The surface that this binder covered in the models was a mix of exposed tyrosines, small hydrophobic patches and scattered charges. It belonged to an Imm26 family immunity protein from Bacteroidales, or possibly to one domain of it.

The target sequence: MKKIKLKEGDILSFEIAPQLFGFAKVLAKVKLGDAIEVYDYFGICQNDYKKALISLPLFEQPIILDGYSIFWKRVVKNWDVVGRDENFRFNEMDRAKVKFKYGVPGLFKLIDLNGVSYPNVSQEEAVKYPDYSPYNNQAVLRRINFLLDKRKIKD

The starting design, a 63-residue minibinder: NILIFKLIELLIADEIDNDQKKKIKKYYKELKELKKKEGSEYFSEDELFFIEFMKYVVKDIEQ

Modelled complex:
Amino acid sequence: MKKIKLKEGDILSFEIAPQLFGFAKVLAKVKLGDAIEVYDYFGICQNDYKKALISLPLFEQPIILDGYSIFWKRVVKNWDVVGRDENFRFNEMDRAKVKFKYGVPGLFKLIDLNGVSYPNVSQEEAVKYPDYSPYNNQAVLRRINFLLDKRKIKD
Amino acid sequence: NILIFKLIELLIADEIDNDQKKKIKKYYKELKELKKKEGSEYFSEDELFFIEFMKYVVKDIEQ
Repeated sequence: MKKIKLKEGDILSFEIAPQLFGFAKVLAKVKLGDAIEVYDYFGICQNDYKKALISLPLFEQPIILDGYSIFWKRVVKNWDVVGRDENFRFNEMDRAKVKFKYGVPGLFKLIDLNGVSYPNVSQEEAVKYPDYSPYNNQAVLRRINFLLDKRKIKD
Repeated sequence: NILIFKLIELLIADEIDNDQKKKIKKYYKELKELKKKEGSEYFSEDELFFIEFMKYVVKDIEQ
């Protein structure tokens, strides 16, 4: 089974409910997959991604998207590359600002979107960062639905 | 989990030679055995997704 090749600046769409689409942009390629920005915009037209590009991020920081199974039609449906942000630039300094944690208590490290690993991270500091873990399509949808359901409860 | 940590360390290396591929397969096998022994409840949701991801990684390096 081969990795699906995405390019930086590619715009993904995915169906979160019948005729309701979410959108994401590929920010960077990393060893575990692709870092993506999921947008706080949901539309009825899969090709209307430009509205997503001017929307706020849905999550506090980018997530790592699994690059193996996400577009394999037997497992995943309605995830497509629908466009490209042609002017997208994500320089080395900005990539270094996005960090993830991995390890166990007493042995935490961080890794950034350049692939640079930062050793000797205290647990107090490590808890400020999300896990360096790839998300498949179902994981992304579950996280989106969790946030949207949380908004409904706060009403 | 220490096995997931060891796997991430191997995956983020600049180059993965044949010895490192053998270690990846070994640690993945141990991780699967741990999941069978302890059950899915032993792992967080993110850890379960990582285990599923590793299935594809191992298939890829065997080619």

All the structures and binding effects here came from computation, and none was measured.

At the start, the binder's first helix lay against the target's Tyr102, Lys109 and Ile111, while its third helix ran from the target's Arg142 and Asp131 across to Tyr68. Each trial mutated the binder and was compared with the best design so far.

The first trial changed lysine 59 to alanine, at a third-helix position with no lasting target contact. Computed binding stayed about level, and the mutation was dropped. Alanine made no contact either, so this side chain probably mattered little to the interface.

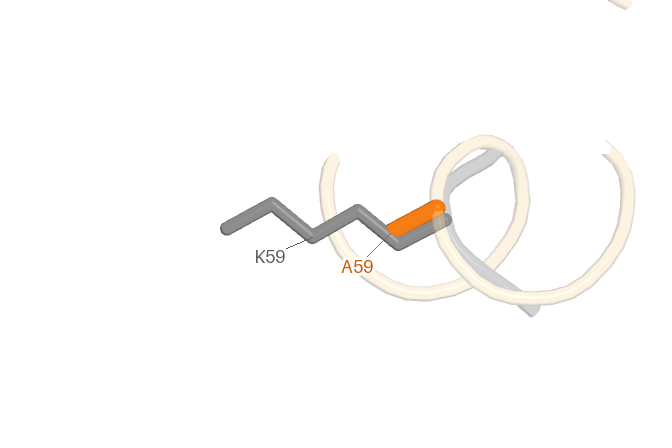
Lysine 59 to alanine, with the old side chain gray and the new one orange; target residues, blue in these close-ups, are too distant to appear. In every panel, a dashed line is a polar contact in that particular model; a bond that most other predictions lack is treated as absent in the text.

Trial 2 combined isoleucine 12 to valine, glutamate 45 to valine, aspartate 46 to asparagine and aspartate 60 to glutamate. On the target, the original residues respectively packed against Ile111, formed a salt bridge with Arg142, sat near Asp131 and hydrogen-bonded to Tyr68. The modelled interaction got far weaker. No reliable placement emerged for the binder, so the loss could not be traced to any one mutation.

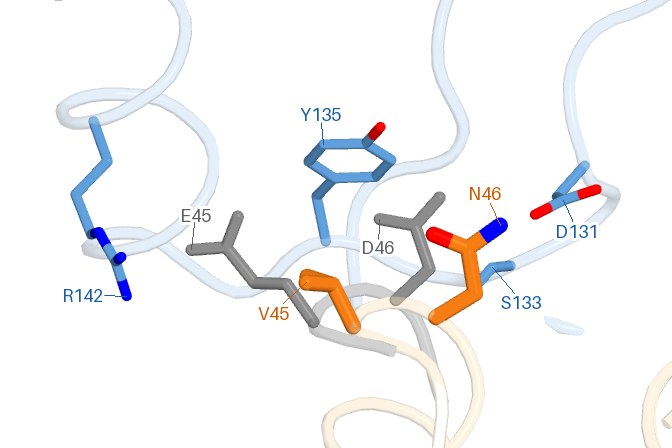
Aspartate 46 to asparagine and glutamate 45 to valine, overlaid on the earlier pose near the target's Asp131, Ser133 and Arg142.

Next came glutamate 9 to aspartate, glutamate 45 to glycine, phenylalanine 50 to isoleucine and aspartate 60 to valine. The binder's Glu9 had bonded to the target's Tyr102 and Lys109, Phe50 had grazed the target's Ser133 and Pro134, and the other two had engaged Arg142 and Tyr68. The predicted effect was strongly negative. The binding mode became uncertain, perhaps because several polar contacts were disturbed together.

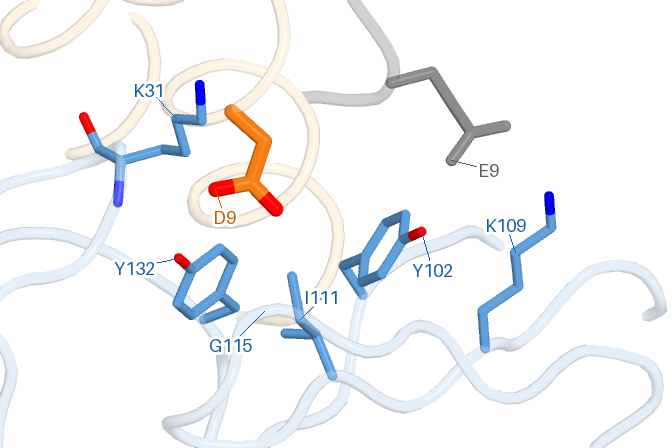
Glutamate 9 to aspartate, superimposed on the earlier pose beside the target's Tyr102 and Lys109.

Trial 4 changed only aspartate 60 to glycine, removing a side chain that both packed against and hydrogen-bonded to the target's Tyr68. Computed binding went down. Glycine made no lasting contact, and the binder's Val57 and Tyr56 lost their packing on the target's Tyr68 and Met1, respectively. The missing hydrogen bond and glycine's tendency to loosen helices may both have contributed.

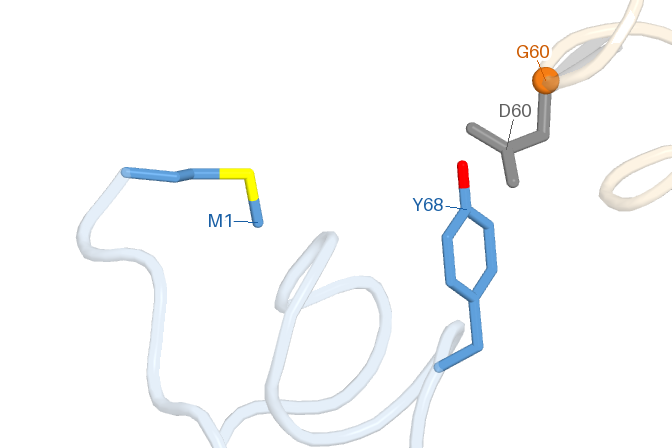
Aspartate 60 to glycine, with the target's Met1 and Tyr68.

Trial 5 made phenylalanine 5 to tyrosine, leucine 11 to tyrosine and glutamine 63 to phenylalanine. The binder's Phe5 had nestled among the target's Tyr102, Gly103, Leu107 and Lys109, while Leu11 met the target's Leu32 and Gln63 brushed its Met1. This variant was far inferior by the score. With no trustworthy complex to inspect, crowding by the larger side chains was only a guess.

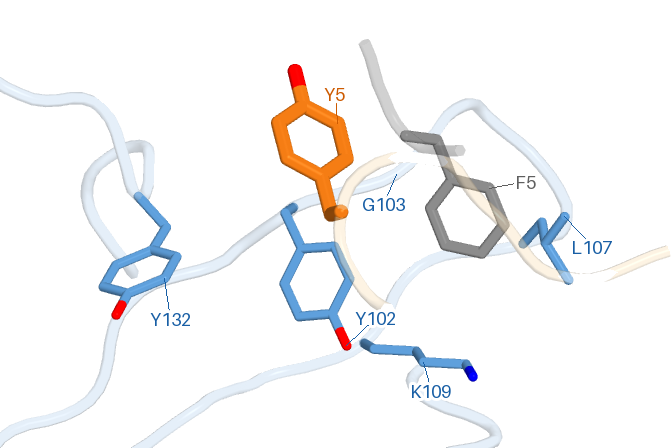
Phenylalanine 5 to tyrosine, placed on the earlier pose among the target's Tyr102, Gly103, Leu107 and Lys109.

Trial 6 tried phenylalanine 5 to tryptophan, isoleucine 8 to valine and glutamate 45 to tyrosine. The binder's Phe5 and Ile8 had shared the target's Tyr102, with Ile8 also reaching Tyr132, and Glu45 had paired with the target's Arg142. Predicted binding fell sharply, and the binder found no convincing position. Enlarging one neighbour while shrinking the other may have spoiled the first helix's fit.

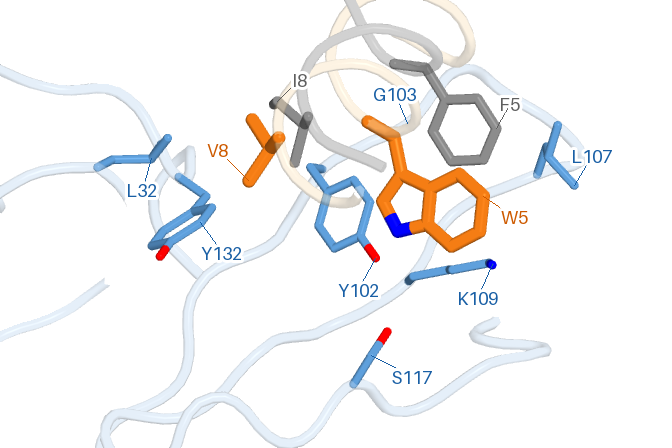
Phenylalanine 5 to tryptophan and isoleucine 8 to valine, overlaid on the earlier pose near the target's Tyr102, Lys109 and Tyr132.

Trial 7 changed aspartate 46 to serine. This aspartate, early in the third helix, made a backbone hydrogen bond to the target's Ser133 and lay close to its Asp131. The variant was predicted to bind more tightly and became the best design so far. Serine kept the backbone bond and also packed against and hydrogen-bonded to Asp131. The likely lesson was that a repulsion between two negative charges had given way to an attraction. Elsewhere, the binder's Phe50 gained packing on the target's Leu32, and Asp60 a salt bridge to its Lys73.

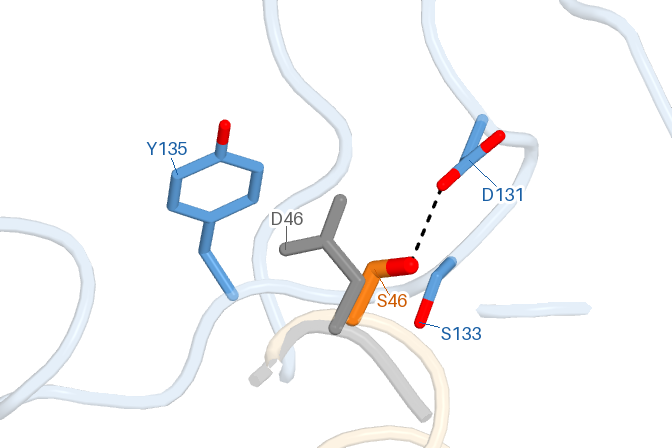
Aspartate 46 to serine, with the target's Asp131, Ser133 and Tyr135.

On that new background came aspartate 14 to tryptophan, at a loop position that only skimmed the target's Lys31. The modelled interaction got weaker. Tryptophan added no real contact, while the binder's Leu11 lost the target's Leu32 and Ala13 lost its backbone bond to Lys31. The bulky ring may have unsettled the loop.

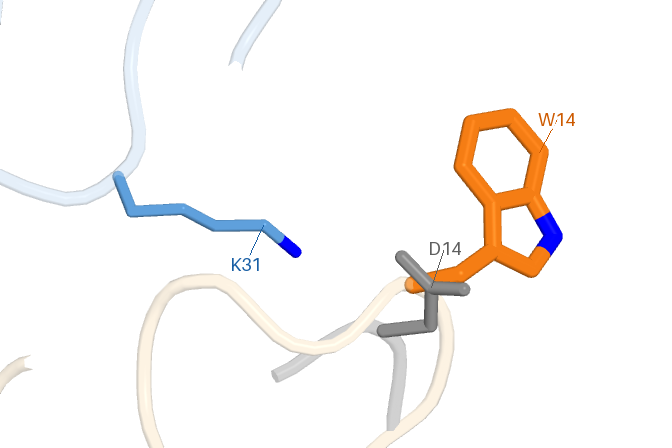
Aspartate 14 to tryptophan, beside the target's Lys31.

Trial 9 brought together asparagine 1 to serine, glutamate 45 to tyrosine and phenylalanine 49 to asparagine. The old residues respectively grazed the target's Gly103 and Val104, formed the salt bridge to Arg142, and packed against Asn136 and Ala139. Computed binding went up, and all three mutations were carried forward. Yet the binder's Tyr45 had no lasting partner, and Ser1 and Asn49 touched the target only lightly. The contacts did not explain the gain.

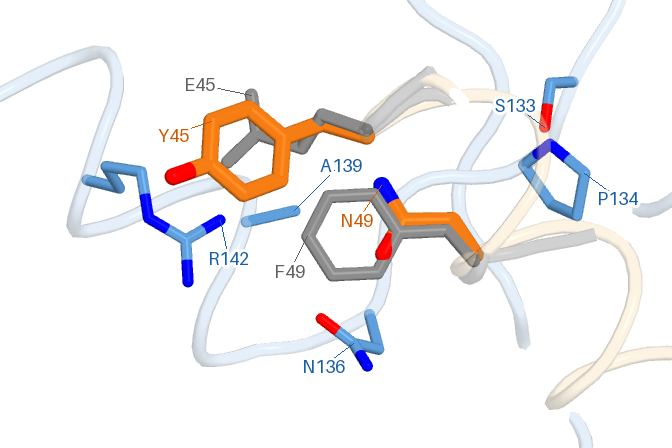
Phenylalanine 49 to asparagine and glutamate 45 to tyrosine, with the target's Asn136, Ala139 and Arg142.

Trial 10 tested aspartate 60 to glutamate alone, lengthening the acid that met the target's Tyr68. The predicted effect was essentially neutral, and the design stayed as it was. Glutamate kept the hydrogen bond and packing and also reached the target's Trp72, so either acid seemed to serve.

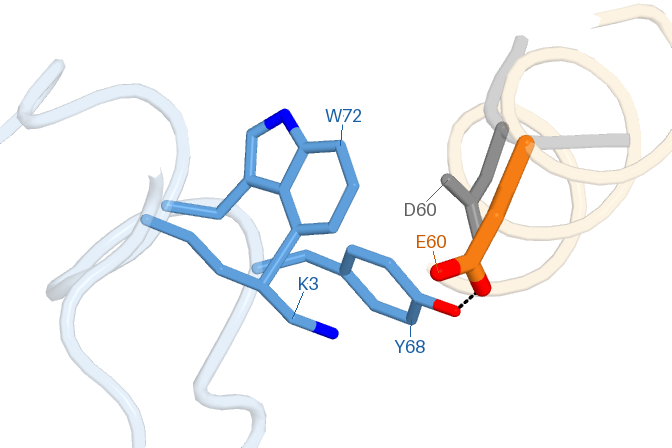
Aspartate 60 to glutamate, with the target's Lys3, Tyr68 and Trp72.

Trial 11 joined aspartate 60 to glutamate with two loop mutations, alanine 13 to lysine and glutamate 41 to serine. Besides the Tyr68 contact at position 60, the old residues offered only a light touch from Ala13 on the target's Lys31. Computed binding hardly moved, and nothing was kept. The binder's Lys13 made a backbone bond to Lys31, Ser41 stayed clear of the target, and Glu60 packed on Tyr68 without a hydrogen bond. Small gains and losses may have cancelled.

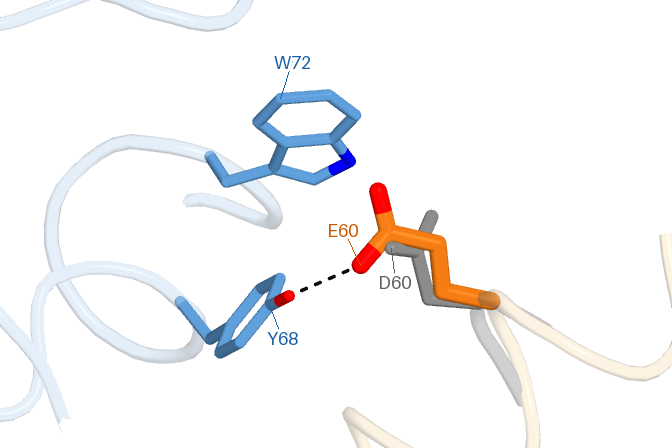
Aspartate 60 to glutamate, with the target's Tyr68 and Trp72.

Trial 12 isolated phenylalanine 5 to tyrosine, where the ring rested against the target's Tyr102, Gly103 and Lys109. By the score it was about equal, so phenylalanine stayed. Tyrosine preserved that packing, touched the target's Leu107 and hydrogen-bonded to Lys109. The site apparently had room for a hydroxyl, which suggested that this mutation alone did not account for trial 5.

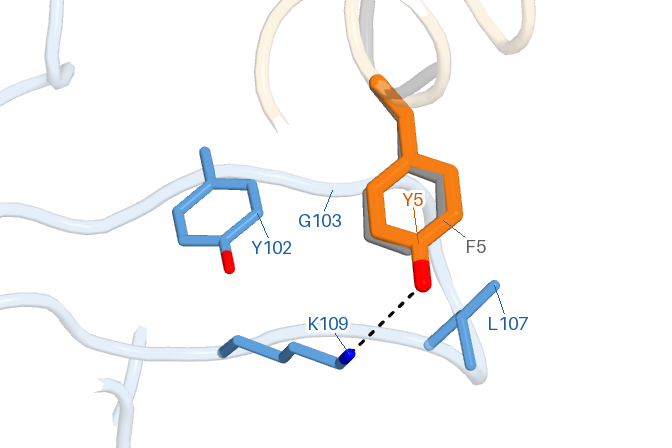
Phenylalanine 5 to tyrosine, among the target's Tyr102, Gly103, Leu107 and Lys109.

Trial 13 made glutamate 9 to aspartate, serine 46 to alanine, phenylalanine 50 to leucine and glutamate 52 to serine. The first three had engaged the target's Tyr102 and Lys109, its Asp131 and Ser133, and its Leu32, respectively, while Glu52 had no regular partner. The variant was predicted to bind more weakly. The binder's Asp9 kept its polar bonds but no longer packed on Tyr102, Ala46 lost the hydrogen bond to Asp131, and Leu50 still met Leu32. Either loss could have mattered.

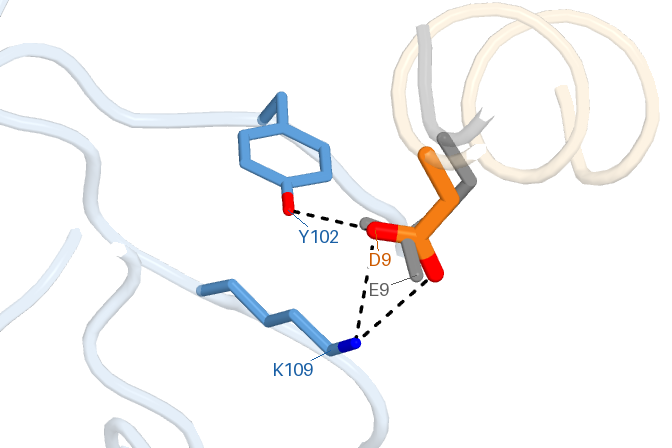
Glutamate 9 to aspartate, with the target's Tyr102 and Lys109.

Then came phenylalanine 50 to isoleucine, replacing a third-helix ring that lay on the target's Leu32. The modelled interaction was about as strong as before, and the mutation was set aside. Isoleucine packed against the target's Ser133 instead. The binder's Leu11 also left Leu32, while Asn49 gained a hydrogen bond to the backbone of the target's Pro134. This region appeared to allow more than one arrangement.

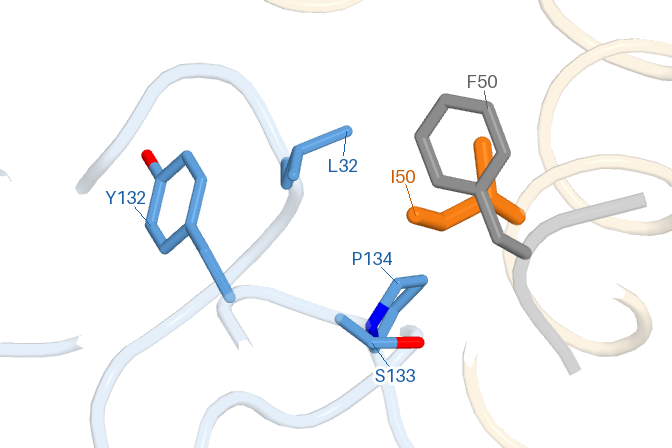
Phenylalanine 50 to isoleucine, with the target's Leu32, Ser133 and Pro134.

Trial 15 combined serine 44 to lysine, tyrosine 45 to glutamate, glutamate 52 to isoleucine and aspartate 60 to glutamate. Of the old residues, only Asp60 had a lasting target partner, Tyr68. The predicted effect was positive, and this became the best design so far. The binder's Lys44, in the loop before the third helix, formed a salt bridge with the target's Asp131, and Glu45 restored the one with Arg142. Its Ile52 grazed the target's Asn136, and Glu60 held Tyr68. The matched charges were a plausible reason, though neither was tested alone.

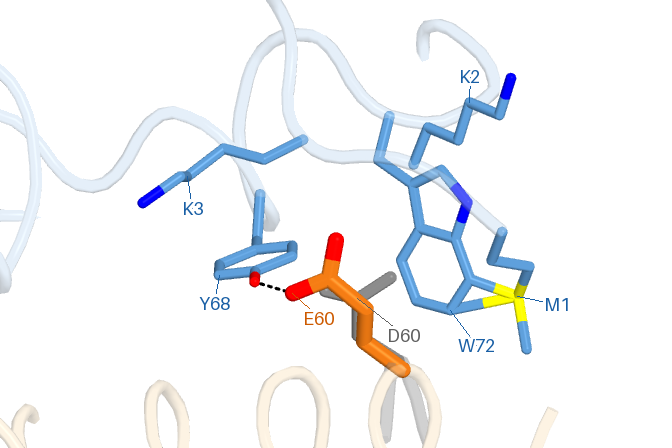
Aspartate 60 to glutamate, with the target's Lys3, Tyr68 and Trp72.

Trial 16 introduced serine 1 to phenylalanine, isoleucine 8 to tyrosine, leucine 11 to arginine and alanine 13 to leucine. The old residues respectively brushed the target's Val104, packed against Tyr102 and Tyr132, met Leu32, and made a backbone bond to Lys31. Computed binding went down steeply, leaving no dependable model of the complex. Added bulk, or a charge facing the hydrophobic Leu32, may have been responsible.

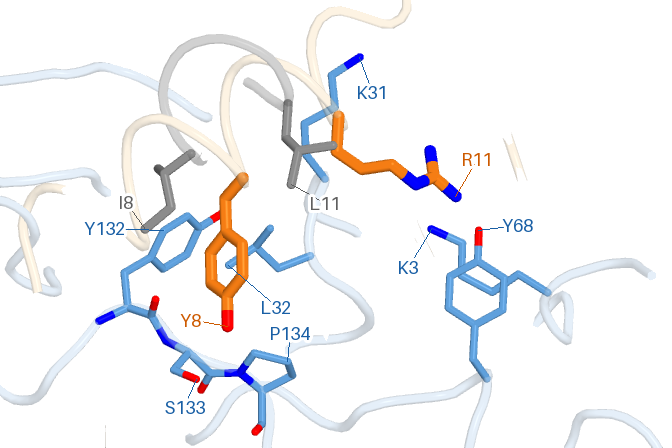
Isoleucine 8 to tyrosine and leucine 11 to arginine, set onto the earlier pose near the target's Lys31, Leu32 and Tyr132.

Trial 17 made phenylalanine 5 to tyrosine, serine 46 to aspartate and asparagine 49 to leucine. The binder's Phe5 had occupied its site by the target's Tyr102, Ser46 had bonded to the target's Asp131, and Asn49 had lightly touched the surface around Asn136. The variant was predicted to bind far more weakly and could not be placed reliably. Renewed repulsion from Asp131 would fit trial 7, but the other mutations could have contributed.

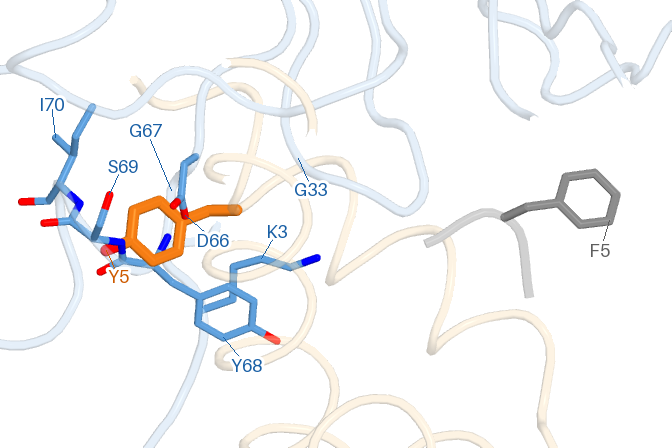
Phenylalanine 5 to tyrosine, with the variant overlaid on the earlier pose and the target's Asp66, Tyr68 and Ser69 among the residues drawn.

Trial 18 changed phenylalanine 5 to methionine, at the site lined by the target's Tyr102, Gly103, Leu107 and Lys109. The predicted effect was large and negative. The binder adopted a different pose, with methionine against the target's Val104 and Pro105. Since tyrosine had been tolerated, the site probably needed a flat ring, which a flexible hydrophobic chain could not replace.

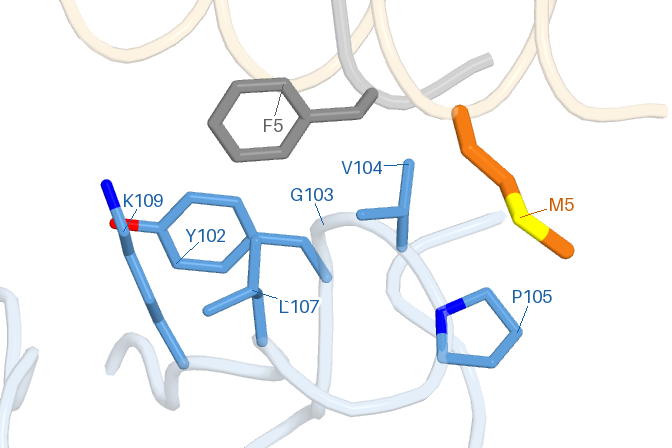
Phenylalanine 5 to methionine, with the target's Tyr102, Val104, Pro105 and Lys109.

The overall best was the design from trial 15, which had a confidently modelled interface and was predicted to bind far more tightly than the start. It carried asparagine 1 to serine, serine 44 to lysine, aspartate 46 to serine, phenylalanine 49 to asparagine, glutamate 52 to isoleucine and aspartate 60 to glutamate.

Its sequence: SILIFKLIELLIADEIDNDQKKKIKKYYKELKELKKKEGSEYFKESELNFIIFMKYVVKEIEQ

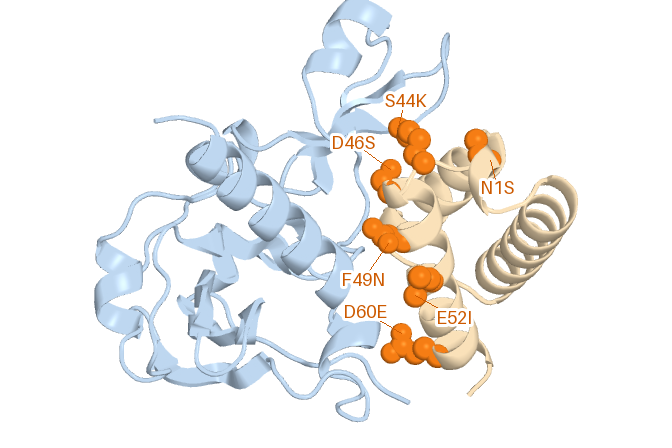
The whole final complex, with the target pale blue, the binder pale orange and the side chains that differ from the start as orange spheres.

So what did this target want? On the binder's first helix, the predictions favored phenylalanine or tyrosine at position 5, against the target's Tyr102. The best design also kept Glu9 for the target's Tyr102 and Lys109, and aliphatic side chains at 8, 11 and 12, although none of these was varied alone.

Around the start of the third helix, the predictions favored a small hydrogen-bond donor at 46, facing the target's Asp131. Less certainly, they favored a positive charge at 44 for that same aspartate and a negative one at 45 for the target's Arg142. Farther along, the binder's Phe53, Tyr56 and Val57, never mutated, packed around the target's Tyr68, and either acid suited position 60. The things to avoid, by these predictions, were an acid at 46, methionine at 5, tryptophan at 14 and glycine at 60.